# A minibinder for an ADF-H domain protein from Spiruromorpha

Target sequence: MLIKGLFLPIFDWTVHGAVEMGTLKICAVPADVKDELERFRFSRKRSTNALILKIDPVKQLIVLDRKLENCDPSVISDELPVQQPRYIVISYERVHDDGRLSYPLCLILYSPPGCCPQLRVMYAGSRNNLAKECQLNKNLEIREADELTKELLESKL

Starting binder: DDFEDLTEEEKKFAKRLINFRKKFRNFAKKKIKELKKQGGSSEEELEKLIEELMEIYEFLMRGLLAQ

Predicted complex (target, then binder):
């Protein structure tokens, strides 16, 4: 039984947290966000695209904040709040030395130094579960929005 | 890596949050079981109870976050 547009985190993340006592998991990924992540992963768009996700700290839910299509990393960086964390799921259009294009996927935790400690806990604690839900094997952390650059992505992806 | 940079205070908050969630889940399960024991609980009555439980959860969670 699901309330439309609302996931019930107390049934999922409470059980999940107990099973993962060695790995801290705090926030749930609701079904609508899972669907968006799946669509993003399979979109086959030939551009750099991103989803910016945030945590609702009262509900412990990961929610979609912004969708960005055909975007430069600086555009993504400009959307990041100064003192609030975010997750960024990026499909980065990479031009290789031989001219070949690829679209590596990456999860980025933006964790600015001025953010609320309780939010820092929630983002850190939910990162691995979100990566699992995205089926992503690459995951990065940045502390400053201006670290999100083409140079960073090409060095890590 | 996720928790390597957390302070001991932040780790304590994580434990309090997990414990709160466990206790609330048990409370919610008890309330749902009590509703079903009253005989003939409808989907509508169950949905109402879950909405009320979520309101209580959010209220208590705001209190936890305000500490």

The binder has two helices and an N-terminal loop. The site includes the target's Ile10, Phe11 and Trp13, loops around its Leu24 and Val58, and its helix from Pro117 to Gly125. Every structure and effect on binding here comes from computation, with no experiment behind it. Each mutant changes the binder and is compared with the baseline, the best design so far.

## Helix 1 and the N-terminal loop

In Leu6Phe + Arg21Asn, the original leucine touches target Val121, while the arginine meets target Trp13 and hydrogen-bonds to the backbone of target Lys25 and Ile26. By the model, this mutant is more likely to bind, and it becomes the baseline. Phe6 spreads across target Arg120, Val121 and Ala124, and Asn21 hydrogen-bonds to target Gln60. Either could explain the gain.

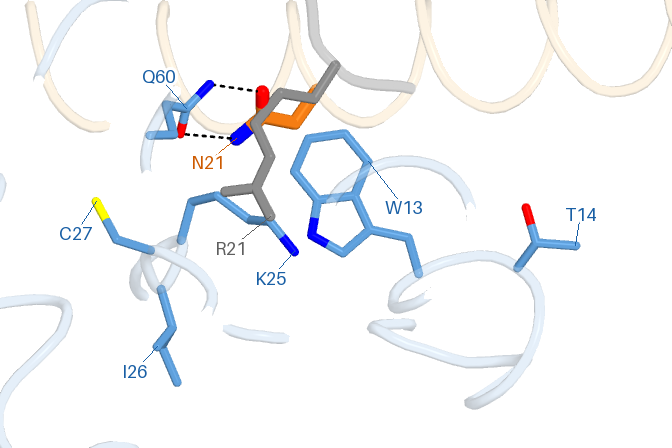
Arg21Asn near target Trp13, Ile26 and Gln60, with the old side chain gray, the new one orange and the target's residues blue. The close-ups each come from a single predicted structure, whose polar contacts are dashed; the text goes by what most predictions agree on, which may be fewer bonds.

Phe13Tyr + Ile18Val + Glu47Ile alters residues touching, respectively, target Gln118 and Val121, target Leu24, and target Ile3 and Lys4. Predicted binding becomes far less likely. Tyr13 keeps the same partners, Val18 trades target Leu24 for Gly17, and Ile47 finds no lasting partner. Lost hydrophobic cover may contribute.

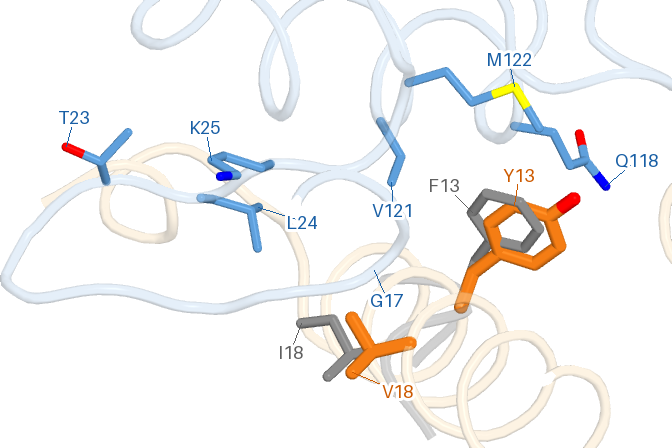
Phe13Tyr and Ile18Val with target Gly17, Leu24, Gln118 and Val121.

## The faces of both helices

Glu51Trp + Met61Tyr replaces a salt bridge to target Lys4 and a methionine lying against target Val58 and Gln60. The model finds binding much less likely. Trp51 makes no stable contact, and Tyr61 adds a hydrogen bond to the backbone of target Pro57, but the binder shifts and its Asn21 loses target Gln60. The tyrosine may be too bulky here.

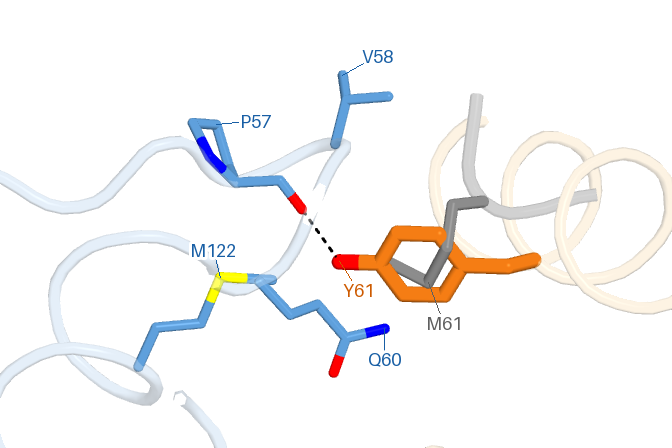
Met61Tyr beside target Pro57, Val58 and Gln60.

Glu10Arg + Lys22Glu reverses two charges. Glu10 forms a salt bridge with target Arg120 and touches target Pro117 and Val121, while Lys22 has no regular partner. The mutant is far less likely to bind, by the model, which cannot place it reliably. Repulsion between the arginines is a plausible cause.

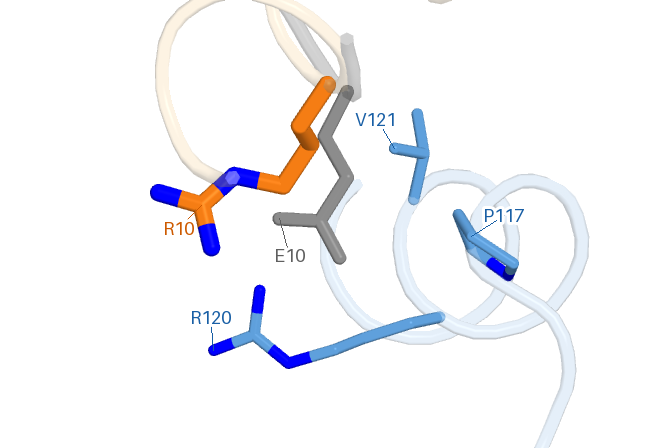
Glu10Arg, overlaid on the baseline pose, with target Pro117, Arg120 and Val121.

Asn21Trp + Glu47Ile replaces the hydrogen bond to target Gln60 and the contact with target Ile3 and Lys4. The computed likelihood of binding drops sharply, and no dependable arrangement emerges. Tryptophan may crowd the interface, although Glu47Ile also appears in an earlier setback.

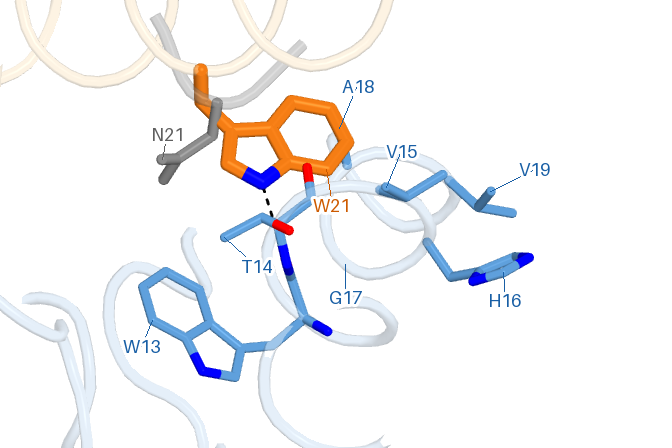
Asn21Trp near target Trp13, Thr14 and Gly17.

## Along helix 2

In Ser41Gly + Met54Thr + Tyr57Lys, only the tyrosine starts with steady contacts, touching target Lys59 and hydrogen-bonding to target Gln60. The model rates the mutant more likely to bind, so all three changes enter the baseline. Thr54 meets target Ile10, Lys57 lies against target Trp13 while keeping the hydrogen bond, and Gly41 makes no contact. Lysine's flexible chain may suit the aromatic ring, but no change is tested alone.

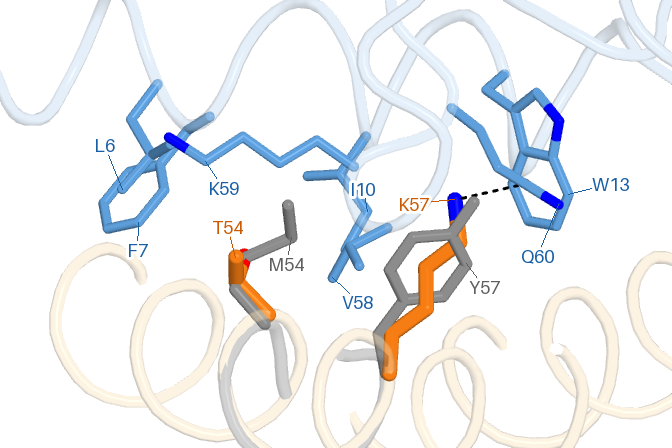
Tyr57Lys and Met54Thr with target Ile10, Trp13, Lys59 and Gln60.

Ile50Leu reshapes a side chain resting on target Phe11. The modelled chance of binding stays about the same. Leu50 also reaches target Leu8 and Ile10, while binder Lys57 loses its bond to target Gln60. This greasy patch seems to accept either isomer.

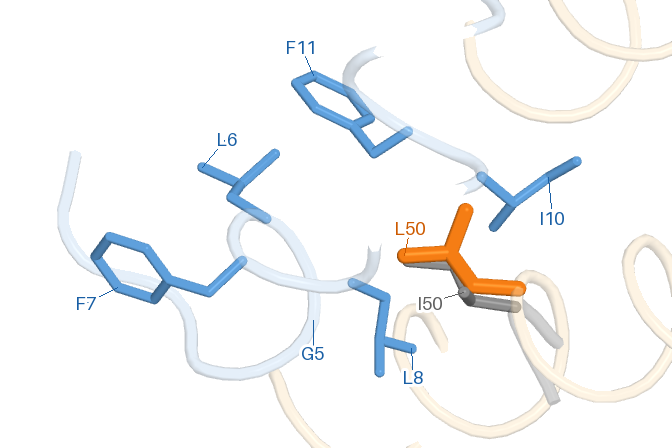
Ile50Leu against target Leu8, Ile10 and Phe11.

Ile50Leu + Glu51Lys repeats that swap and reverses a glutamate that now lacks a steady partner. Binding is about as likely as before, by the model. Leu50 makes the same contacts and Lys51 makes none, so its charge probably matters little.

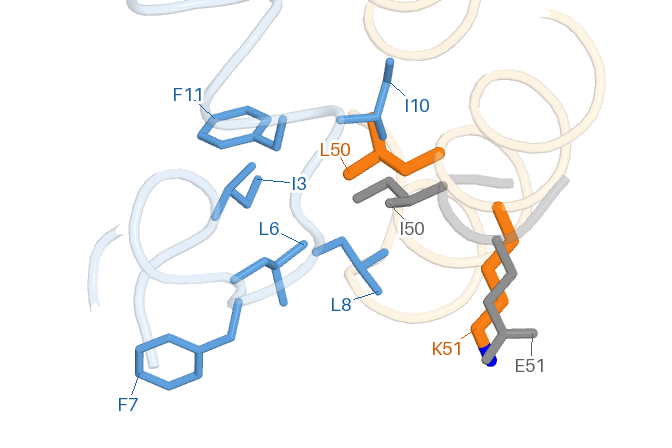
Ile50Leu and Glu51Lys near target Leu8, Ile10 and Phe11.

Phe13Tyr + Glu47Gly + Leu53Gln changes the ring on target Gln118 and Val121, a glutamate grazing target Ile3 and Lys4, and a leucine with no lasting contact. The model judges binding less likely. Gln53 reaches target Trp13, but the binder moves and its Ile50 leaves target Phe11. Tyr13 keeps its partners, though its hydroxyl may be awkward to bury, and Gly47 may weaken the helix.

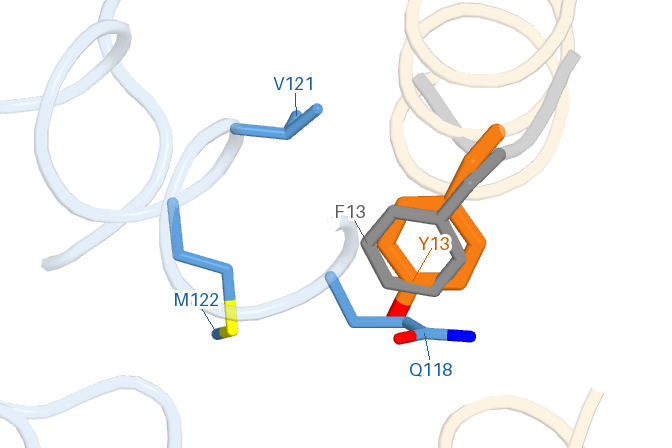
Phe13Tyr with target Gln118, Val121 and Met122.

Glu47Gln + Ile50Leu + Leu65Gln alters that glutamate, the isoleucine on target Phe11, and a leucine covering target Pro57, Val58 and Gln118. This mutant is less likely to bind in the model. Gln47 touches target Leu8, while Gln65 hydrogen-bonds to the backbone of target Pro57 but leaves Val58. Since Ile50Leu alone is neutral, the lost hydrophobic contact at position 65 is a reasonable suspect.

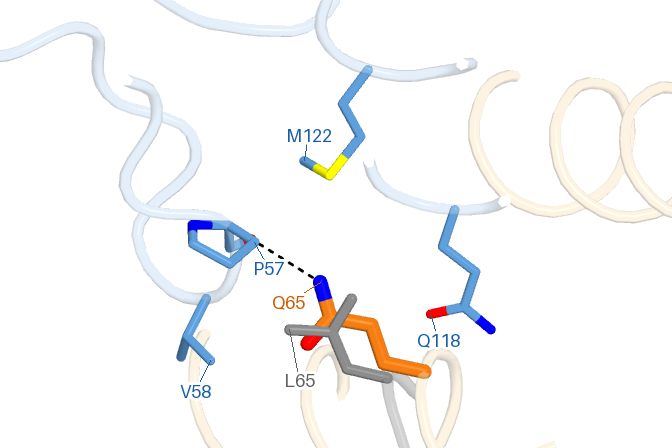
Leu65Gln beside target Pro57, Val58 and Gln118.

## Acidic positions across the interface

Glu10Val removes the salt bridge to target Arg120 from a position that also touches target Pro117 and Val121. Binding becomes far less likely, by the model, and the binder's placement is uncertain. Together with the arginine mutant, this suggests that the position needs its negative charge.

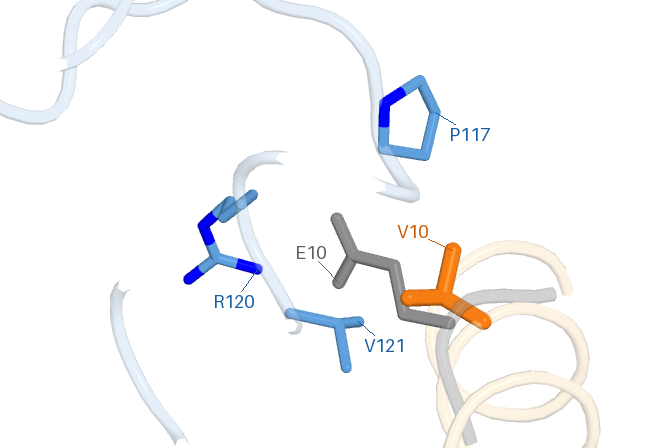
Glu10Val, overlaid on the baseline pose, with target Pro117, Arg120 and Val121.

Glu51Lys, now alone, replaces a residue with no steady target contact. The prediction is essentially unchanged. The lysine finds no partner either, consistent with an exposed position.

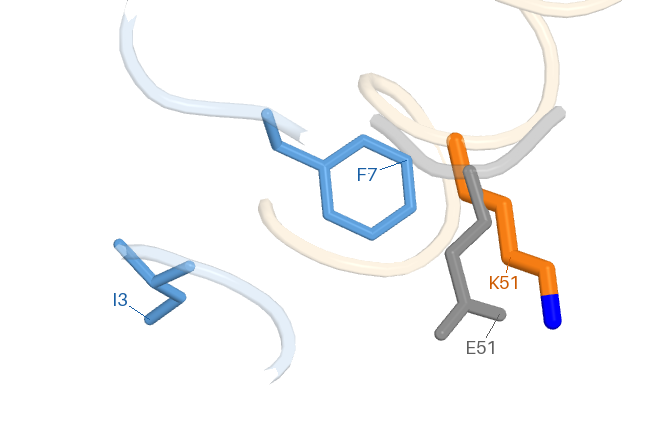
Glu51Lys near target Ile3 and Phe7.

Asp2Pro changes an N-terminal residue that has no regular partner in the baseline. The model makes this mutant more likely to bind, and it is carried forward. Pro2 only brushes target Leu24 and Ala124, but binder Phe3 gains target Val121 and Ala124. Proline restricts the backbone and may hold its neighbor in place.

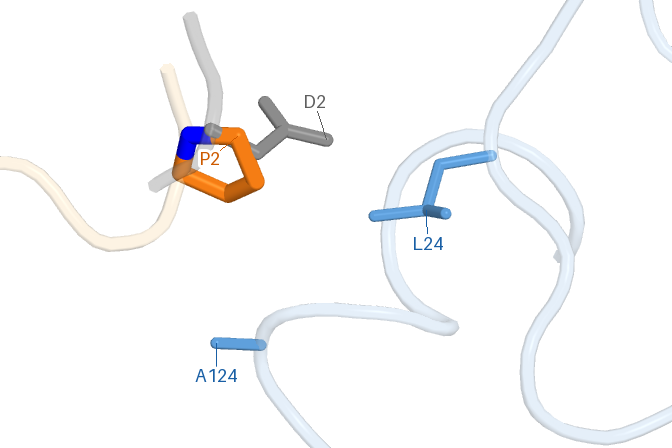
Asp2Pro near target Leu24 and Ala124.

Ala14Ile + Glu51Ile + Glu58Val replaces an alanine grazing target Val121, the unpaired glutamate, and a glutamate touching target Val58 and Lys59. Modelled binding is much less likely. Ile14 reaches target Ile26 and Ile51 has no partner. Binder Val58 loses target Lys59, as does binder Lys57, which had bonded to its backbone. Crowding at position 14 or lost attraction to that target lysine could be responsible.

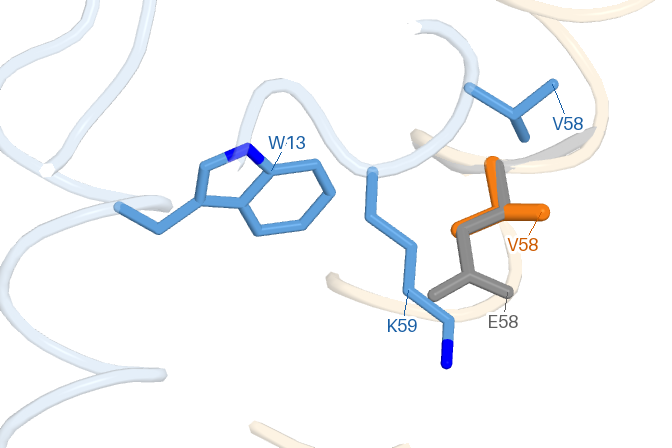
Glu58Val with target Trp13, Val58 and Lys59.

## Contacts with the target's two helices

Arg25Lys shortens a side chain that hydrogen-bonds to the backbone of target Trp13 and Lys25 and touches target Trp13, Gly17 and Ala18. The model sees little difference in the likelihood of binding. The lysine retains only target Gly17, so those hydrogen bonds appear dispensable.

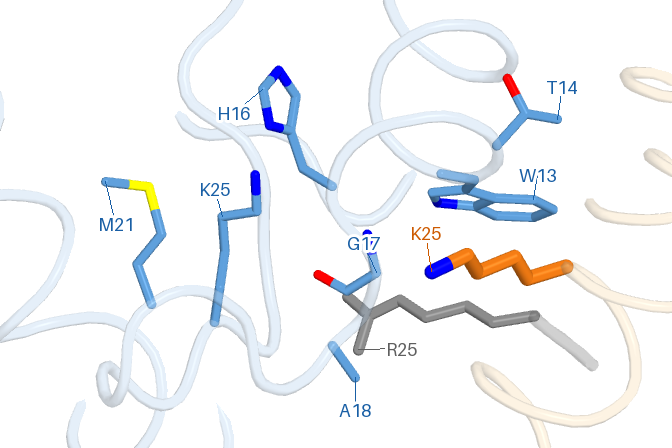
Arg25Lys near target Trp13, Gly17, Ala18 and Lys25.

Arg25Met + Glu47Arg changes the same arginine and a glutamate now touching target Leu6. The mutant is about as likely to bind as the baseline, by the model. Met25 settles on target Thr14 and Arg47 keeps target Leu6, suggesting that neither original charge is essential.

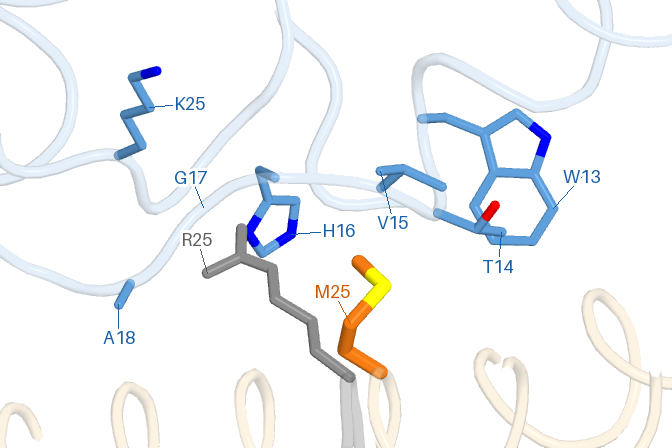
Arg25Met near target Trp13, Thr14 and Gly17.

Phe6Trp enlarges the ring covering target Arg120, Val121 and Ala124. By the model, binding is less likely. Trp6 loses target Arg120, and binder Phe3 loses target Val121, Ala124 and Gly125. The larger ring probably displaces its neighbor.

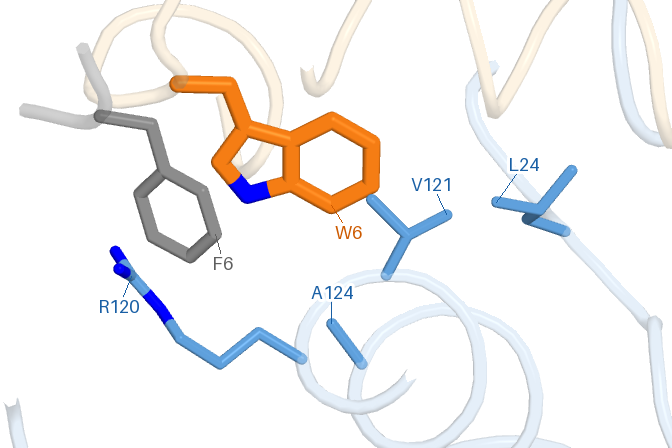
Phe6Trp with target Arg120, Val121 and Ala124.

Phe6Leu + Arg25Ser + Ala28Phe changes that ring, the arginine beside target Trp13, and an alanine in slight contact with target Thr14. The computed chance of binding holds roughly level. Binder Leu6 gives up target Ala124, Ser25 hydrogen-bonds to the backbone of target Thr14, and Phe28 covers target Ile10 and Thr14. Gains and losses may cancel.

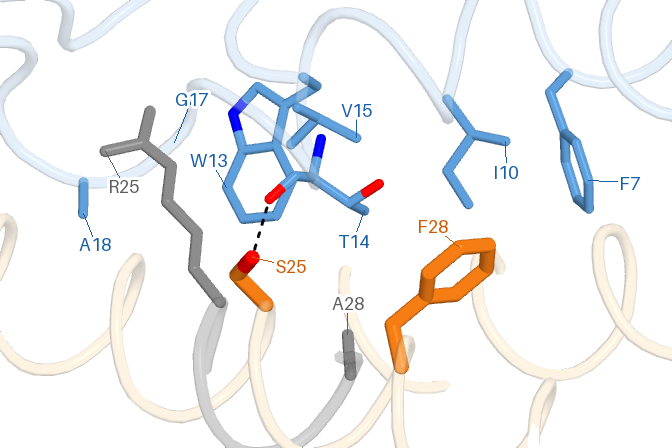
Arg25Ser and Ala28Phe with target Ile10, Trp13 and Thr14.

## What the target favors

The best design carries Asp2Pro + Leu6Phe + Arg21Asn + Ser41Gly + Met54Thr + Tyr57Lys. By the model, it is far more likely to bind than the starting binder, and its interface is predicted with confidence.

Final binder: DPFEDFTEEEKKFAKRLINFNKKFRNFAKKKIKELKKQGGGSEEELEKLIEELTEIKEFLMRGLLAQ

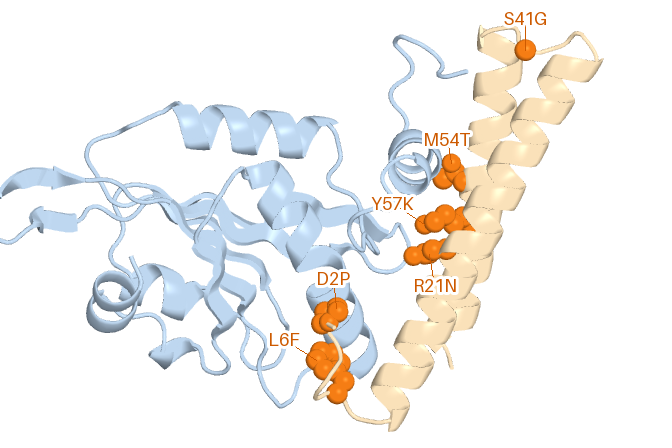
The final complex, with the target pale blue, the binder pale orange and the side chains that differ from the start as orange spheres.

The predictions favor a glutamate at binder position 10, paired with target Arg120, amid hydrophobic side chains. Binder Phe3, Phe6 and Phe13 gather around target Val121, with Pro2 apparently steadying the loop. Binder Leu17 and Ile18 cover target Ile26 and Leu24.

Around target Trp13 and Gln60, the favored design has a small polar Asn21 and a flexible Lys57, with Thr54 on target Ile10. Binder Glu58 sits by target Lys59, and binder Met61 and Leu65 cover target Val58. Position 50 accepts isoleucine or leucine, while positions 25 and 51 tolerate changes of charge.

The clearest things to avoid are removing Glu10 and placing tryptophan at position 6. Tyrosine at 13 or 61, tryptophan at 21, isoleucine at 47, valine at 58 and glutamine at 65 are also suspect, though each is seen only alongside other changes. Extra contacts alone do not ensure a better prediction, especially when they disturb those already in place.